# Nanobody designs against ribosomal protein bS6

The target is bS6, a small ribosomal subunit protein, here from the Patescibacteria group.

Target sequence: MRKYRLILVLKSDIKKEEKQKLLDDVKKWAGKISEEKVEEIGEKKFAYTIKHEKKGDYVMIRFSSERVEGDLEKRILMQNSVLRHLLIRD

Starting nanobody: QVQLVESGGGLVQPGGRLRLSCAASGFTFSLFFMQWYRQSPGTERELVAAILPGVGITDYGDSVKGRFTISRDNAKTTVYLEMNSLKPEDTATYYCSASDSDRTYWGRGTQVTVSS

Folding the sequences together gives this model.
């Protein structure tokens, strides 16, 4: 079992339901995970624009997995609502 | 060409302090996640610290939380790691890393040795 941190910087104007569906999808795309915790860091202004946005909604998902699915990051990159992501293995 | 150049490593006694620097060039520094990783012989690289783009939100590996501080200076395109209360277990090669969700770049590393 390895611990992971997935940091997401989301568009700040997405609807609550769209955000929840995205977070649920991301957990599913990660594969077989456990001990997941979602930390709402909140909306922050950027020093520069990212994909034409001047602010973003920061979320961290912590979870444990033996092996993260290999296409997780590709699926995240396809999401228009995700401005940036970083997957960290502890 | 992307370059990440670490400096500031060395030999220090237990309980000592060091400050690592990573000078970056060849990419839009302010838009990248900046990270420090470390690796000892025979082990996998492990996260030490990460600092997010934008407002400088930070996160740390459990073994260094409270002792190490990551920071960034966007004007100098440099990321720092302040290391306090150093222990022999912190002995490793420390690597600077930069990521923008698609790409990850690595520096060559700087050696930190904590020994009596």
């Amino acid at each position: 079992m390895r611990k992971y941190r997935l940091i997401l910087v989301l568009k700040s104007d997405i609807k609550k339901e769209e955000k929840q569906k995205l977070l649920d999808d991301v957990k599913k795309w990660a594969g077989k995970i456990s001990e997941e915790k979602v930390e709402e860091i909140g909306e922050k202004k950027f020093a520069y624009t990212i994909k034409h946005e001047k602010k973003g909604d920061y979320v961290m998902i912590r979870f444990s997995s033996e092996r993260v699915e290999g296409d997780l990051e590709k699926r995240i990159l396809m999401q228009n609502s995700v401005l940036r992501h970083l997957l960290i293995r502890d | 060409q992307v370059q990440l150049v670490e400096s500031g490593g060395g030999l220090v006694q237990p309980g000592g302090r060091l400050r690592l620097s990573c000078a970056a060039s060849g990419f839009t520094f302010s838009l990248f996640f900046m990270q420090w990783y470390r690796q000892s012989p025979g082990t996998e690289r492990e996260l030490v610290a990460a600092i997010l783009p934008g407002v400088g939100i930070t996160d740390y590996g459990d073994s260094v939380k409270g002792r190490f501080t990551i920071s960034r200076d966007n004007a100098k395109t440099t990321v720092y790691l302040e290391m306090n209360s150093l222990k022999p277990e912190d002995t490793a090669t420390y690597y600077c890393s930069a990521s923008d969700s698609d790409r990850t770049y690595w520096g060559r590393g700087t050696q930190v040795t904590v020994s009596s």

The site lies mainly on the target's strands, where Ile7, Ile41, Met60, Leu86 and Ile88 sit among basic residues such as Arg5, Arg62 and Arg84. It extends to a loop carrying Tyr48 and a helix carrying Leu77. Numbering is sequential along each chain, not by an antibody scheme.

All structures and binding effects here are computed, not observed. Each design changes one binder residue in the parent sequence, the best so far.

## 1. Ser101 to Ala

This CDR3 change is predicted to hurt binding. Serine hydrogen-bonds to the backbone of target His85, while the alanine design cannot be placed reliably. The missing hydroxyl is a likely cause.

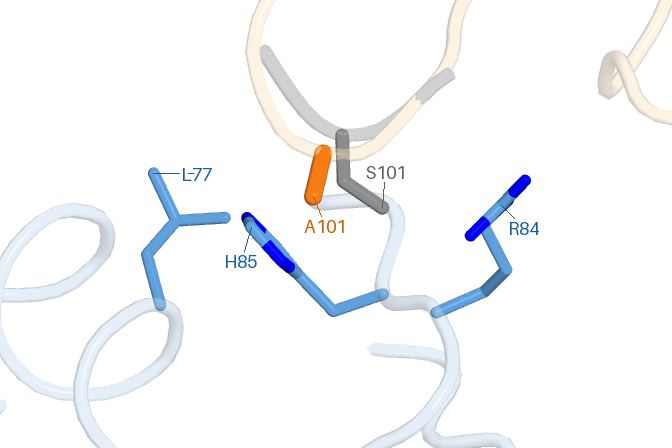
Ser101 to Ala overlaid on the parent's pose, with the old side chain gray, the new one orange, and target Leu77, Arg84 and His85 blue. Each close-up shows one of several predicted models, with close polar atoms joined by dashes; a bond that most other predictions lack is treated as absent in the text.

## 2. Leu31 to Tyr

This CDR1 change is flagged as probably tighter than the parent. Tyrosine keeps leucine's contacts with target Tyr48 and Ile50, and adds packing and a backbone hydrogen bond with Arg84. Binder Asp100 also gains a salt bridge to Arg84, so engaging that arginine may outweigh some lost packing at target His85. Tyr31 is carried forward.

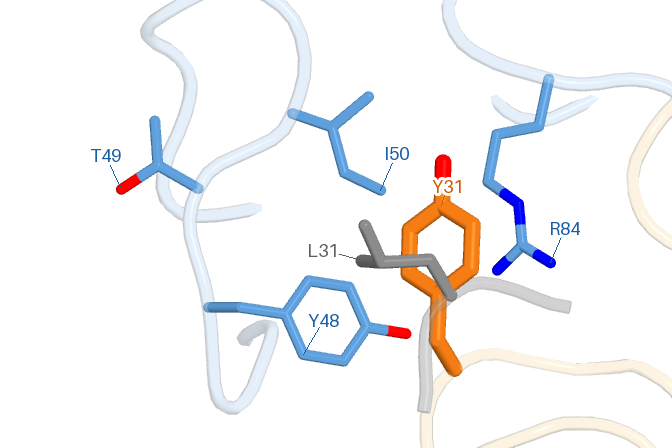
Leu31 to Tyr beside target Tyr48, Ile50 and Arg84.

## 3. Phe33 to Tyr

The predicted outcome is a large loss. In CDR1, phenylalanine rests against target Ile7, Arg84 and Leu86; with tyrosine, the binding mode is uncertain. This largely nonpolar patch may have no room or partner for a hydroxyl.

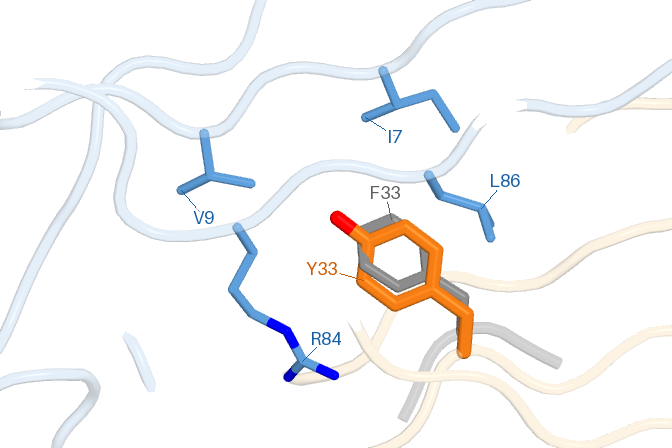
Phe33 to Tyr among target Ile7, Val9, Arg84 and Leu86.

## 4. Asp59 to Tyr

Under this CDR2 change, modelled binding is worse. Aspartate forms salt bridges with target Arg5 and Arg62, which tyrosine cannot make. No dependable pose emerges to show whether the lost charge or the new side chain is responsible.

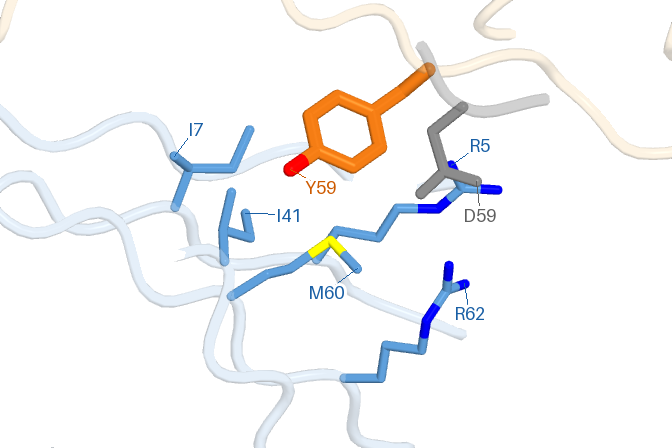
Asp59 to Tyr near target Arg5, Ile7, Met60 and Arg62.

## 5. Tyr31 to Glu

This change seems not to matter for predicted binding. Glutamate gives up the ring's contacts with target Tyr48 and Ile50 but keeps the backbone hydrogen bond to Arg84. It also forms a salt bridge with that arginine as binder Asp100 loses its own. The trades appear to balance, and Tyr31 stays.

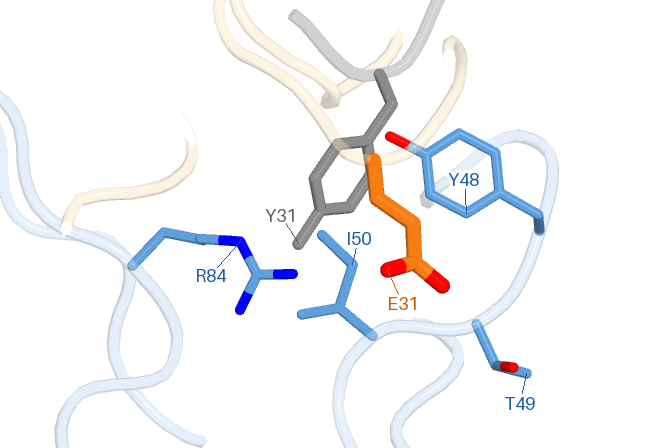
Tyr31 to Glu beside target Tyr48, Ile50 and Arg84.

## 6. Phe33 to Leu

This design is flagged as probably much looser than the parent. Its placement is unreliable, with nothing assured in place of the ring's contacts with target Ile7, Arg84 and Leu86. Leucine is also nonpolar, so the size and flat shape of phenylalanine probably matter.

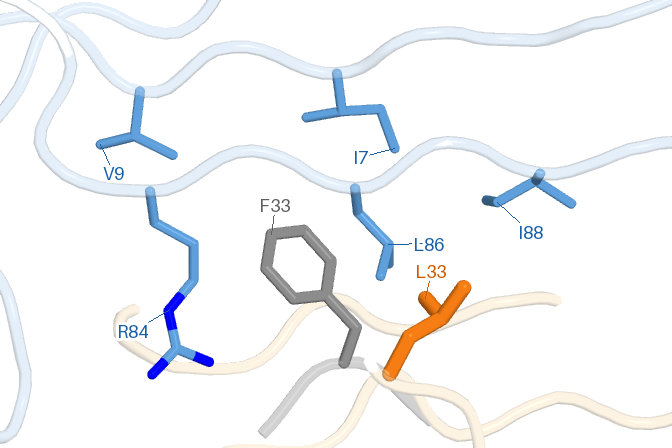
Phe33 to Leu among target Ile7, Arg84, Leu86 and Ile88.

## 7. Ser99 to Thr

The computed outcome of this CDR3 change is a loss. Both residues touch target Leu86, so the contacts do not explain it. Threonine's extra methyl may crowd the loop.

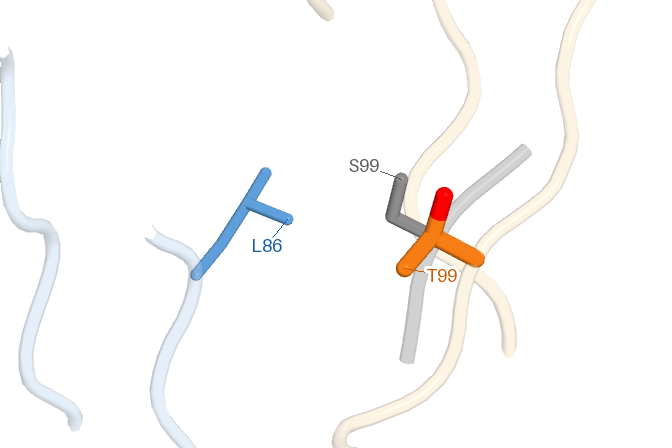
Ser99 to Thr next to target Leu86.

## 8. Phe33 to Gln

With glutamine here, predicted binding is far worse. A flexible polar amide replaces the ring lying against target Ile7, Arg84 and Leu86, and no trustworthy pose results. Together with the tyrosine and leucine designs, this suggests a need for a fully nonpolar aromatic side chain.

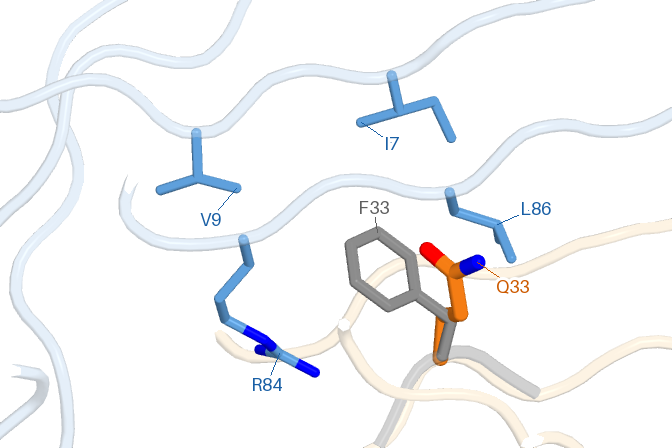
Phe33 to Gln overlaid on the parent's pose, with target Ile7, Val9, Arg84 and Leu86.

## 9. Ser99 to His

Histidine seems to hurt modelled binding. Serine fits against target Leu86, whereas the histidine design has no well-defined position on the target. Both larger residues tried here fare worse, suggesting limited space.

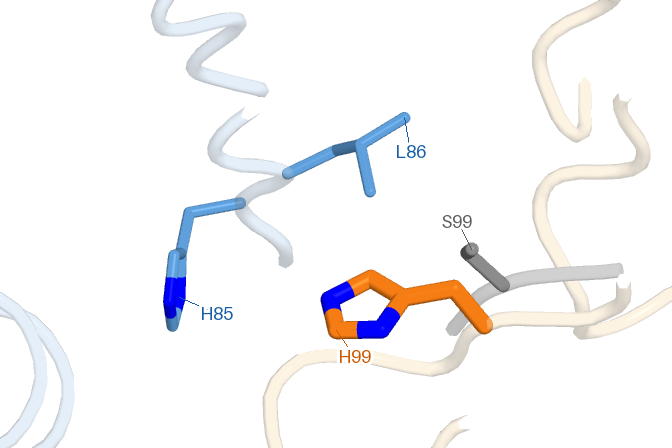
Ser99 to His near target His85 and Leu86.

## 10. Phe32 to Pro

This CDR1 change is flagged as likely looser in the model. Either residue only grazes target Arg84, but with proline that arginine loses its packing with binder Tyr31 and its salt bridge with Asp100. Proline's constrained backbone may shift the neighboring residues.

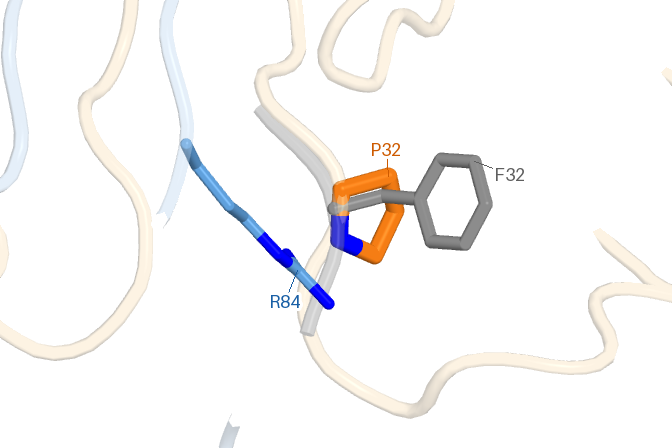
Phe32 to Pro near target Arg84.

## 11. Asp102 to Met

The predicted outcome of this CDR3 change is essentially no difference. Methionine touches target Leu77, as aspartate does. Any benefit from a greasier partner may be offset by the lost salt bridges from binder Asp62 to target Lys3 and from binder Asp100 to target Arg84. Asp102 stays.

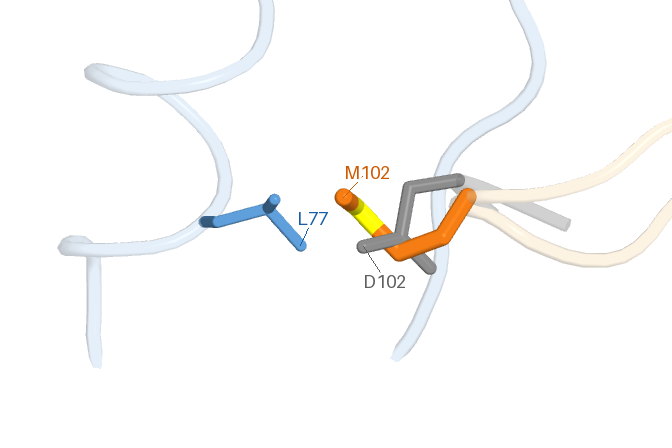
Asp102 to Met next to target Leu77.

## 12. Asp59 to Phe

Under this change, computed binding is better. The salt bridges to target Arg5 and Arg62 disappear, and the ring settles against Ile7 and Met60, taking over Ile7 from binder Phe33 and Leu52. Covering this nonpolar surface seems worth more than the charge pairs, which suggests that tyrosine's difficulty here was its hydroxyl. Phe59 joins Tyr31 in the parent sequence.

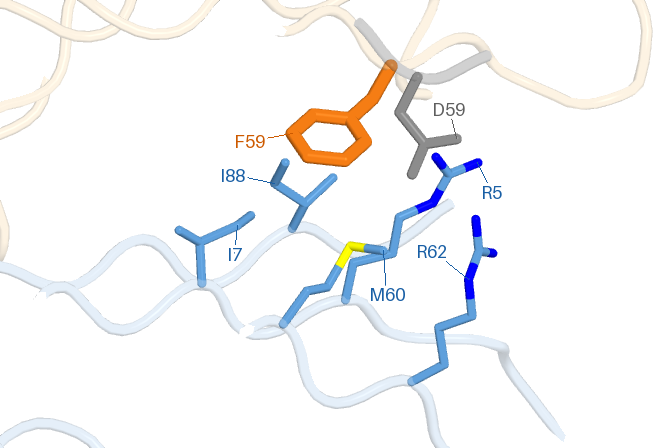
Asp59 to Phe among target Arg5, Ile7, Met60, Arg62 and Ile88.

## 13. Ser101 to Glu

This change is predicted to help binding greatly. Glutamate keeps serine's hydrogen bond to the backbone of target His85, lies against Leu77, Arg84 and His85, and replaces binder Asp100 in a salt bridge with Arg84. Binder Tyr31 gains another hydrogen bond to Arg84, and framework Tyr37 gains one to the backbone of target Arg89. Glutamate's reach and charge plausibly let it satisfy backbone and arginine together. Glu101 is carried forward.

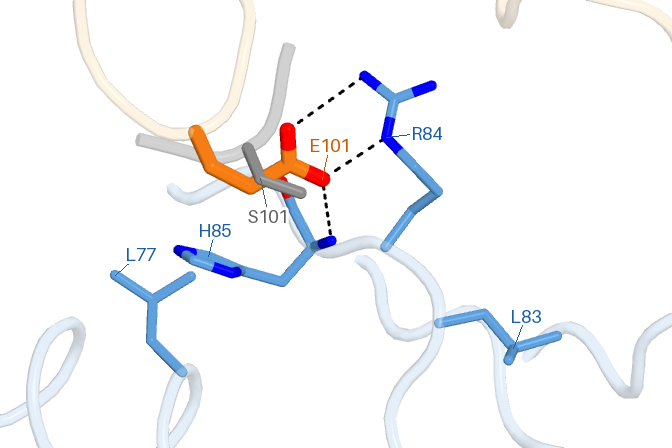
Ser101 to Glu among target Leu77, Leu83, Arg84 and His85.

## 14. Tyr31 to Trp

This design is flagged as probably indistinguishable from the parent in modelled binding. Tryptophan retains contact with target Tyr48 and Arg84 and regains Ile50, which tyrosine no longer reaches. It keeps the backbone hydrogen bond to Arg84 but loses the additional one, apparently an even exchange. Tyr31 stays.

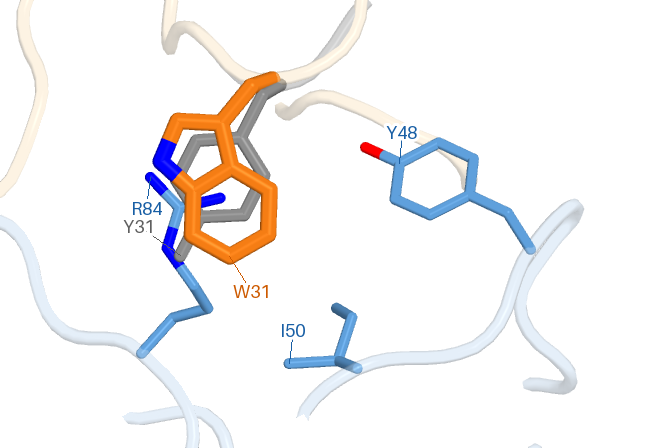
Tyr31 to Trp beside target Tyr48, Ile50 and Arg84.

## 15. Ser30 to Phe

The computed outcome of this CDR1 change is about neutral. Serine only brushes target Tyr48, while phenylalanine makes fuller contact. That contact may be too peripheral to add much, and Ser30 stays.

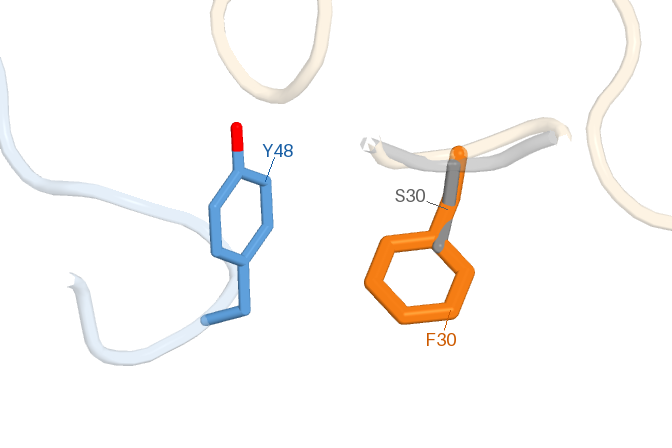
Ser30 to Phe next to target Tyr48.

## 16. Ile57 to Asn

Under this CDR2 change, predicted binding is far worse. Isoleucine nestles against target Ile41, Lys44 and Tyr58. Asparagine loses Tyr58 and hardly reaches the others, while binder Val55 loses target Phe46. A small polar amide seems a poor match for this patch, where even lysine offers a hydrocarbon stem.

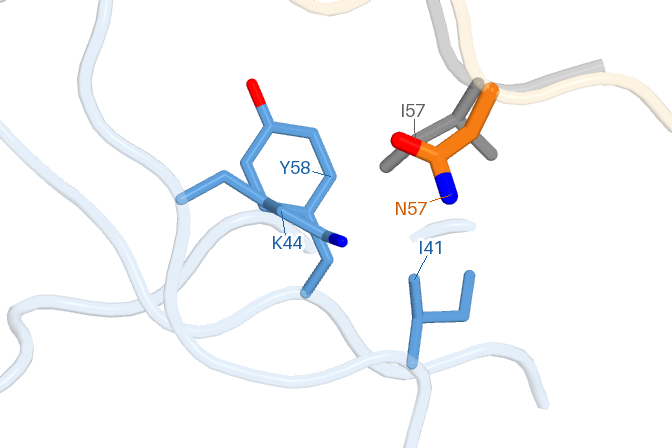
Ile57 to Asn among target Ile41, Lys44 and Tyr58.

## 17. Glu101 to Leu

Leucine seems to hurt computed binding badly. It keeps contact with target Leu77 but loses the Arg84 salt bridge and the His85 backbone hydrogen bond. Binder Tyr31 and Tyr37 also lose hydrogen bonds. As with alanine, the likely problem is a side chain with no polar group.

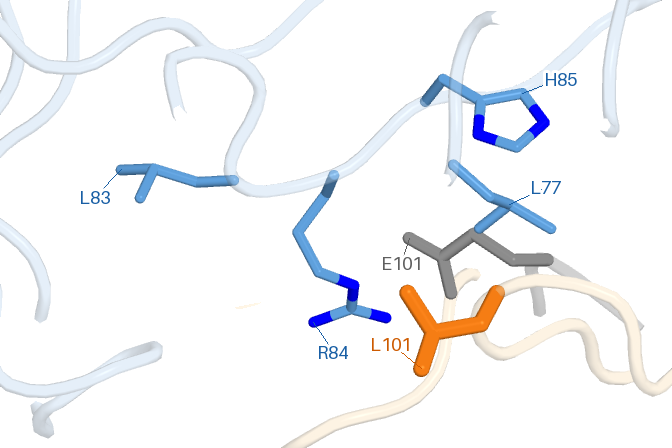
Glu101 to Leu among target Leu77, Leu83, Arg84 and His85.

## 18. Asp100 to Glu

This CDR3 change is flagged as probably much looser than the parent. Both acids make only marginal contact with target Arg84, so direct contacts offer little explanation. Elsewhere, hydrogen bonds from binder Tyr31 to target Arg84 and from binder Tyr37 to target Arg89 are lost, hinting that the longer side chain disturbs the wider fit.

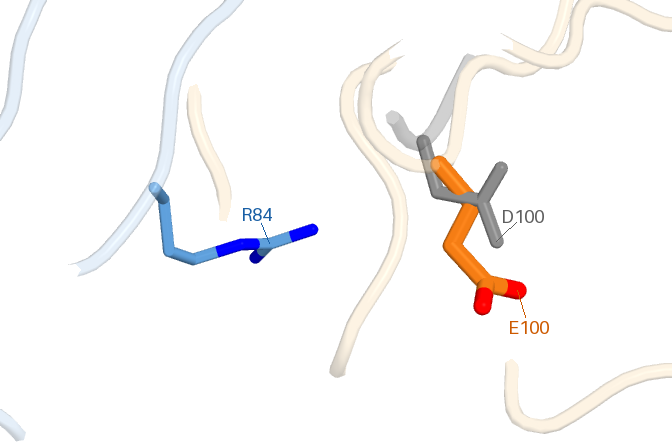
Asp100 to Glu near target Arg84.

## What the predictions favor

The best design is design 13, combining Leu31 to Tyr, Asp59 to Phe and Ser101 to Glu. It is predicted to bind far better than the start, with a confidently modelled interface.

Final nanobody: QVQLVESGGGLVQPGGRLRLSCAASGFTFSYFFMQWYRQSPGTERELVAAILPGVGITFYGDSVKGRFTISRDNAKTTVYLEMNSLKPEDTATYYCSASDEDRTYWGRGTQVTVSS

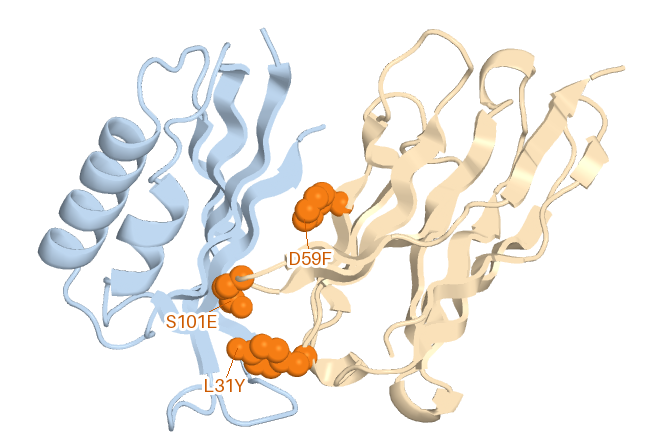
The final complex, with the target pale blue, the binder pale orange and the changed side chains as orange spheres.

The predictions favor a binder that surrounds target Arg84. Binder position 101 does best with glutamate, which pairs with that arginine and bonds to the target's His85 backbone. Position 31 is more permissive: tyrosine, glutamate and tryptophan fare comparably, and all make a backbone hydrogen bond to Arg84.

The remaining key positions favor nonpolar side chains: binder Phe33 against target Arg84 and Leu86, Ile57 against target Ile41, Lys44 and Tyr58, and Phe59 against target Arg5, Ile7, Met60 and Ile88. Framework Glu44 and Asp62 add salt bridges to target arginines, though neither was varied.

Extra hydrophobic bulk at binder positions 30 and 102 brings no predicted gain. The predictions argue against a ring hydroxyl at 33 or 59, a smaller side chain at 33, asparagine at 57, proline at 32, larger residues at 99 or 100, and a nonpolar residue at 101.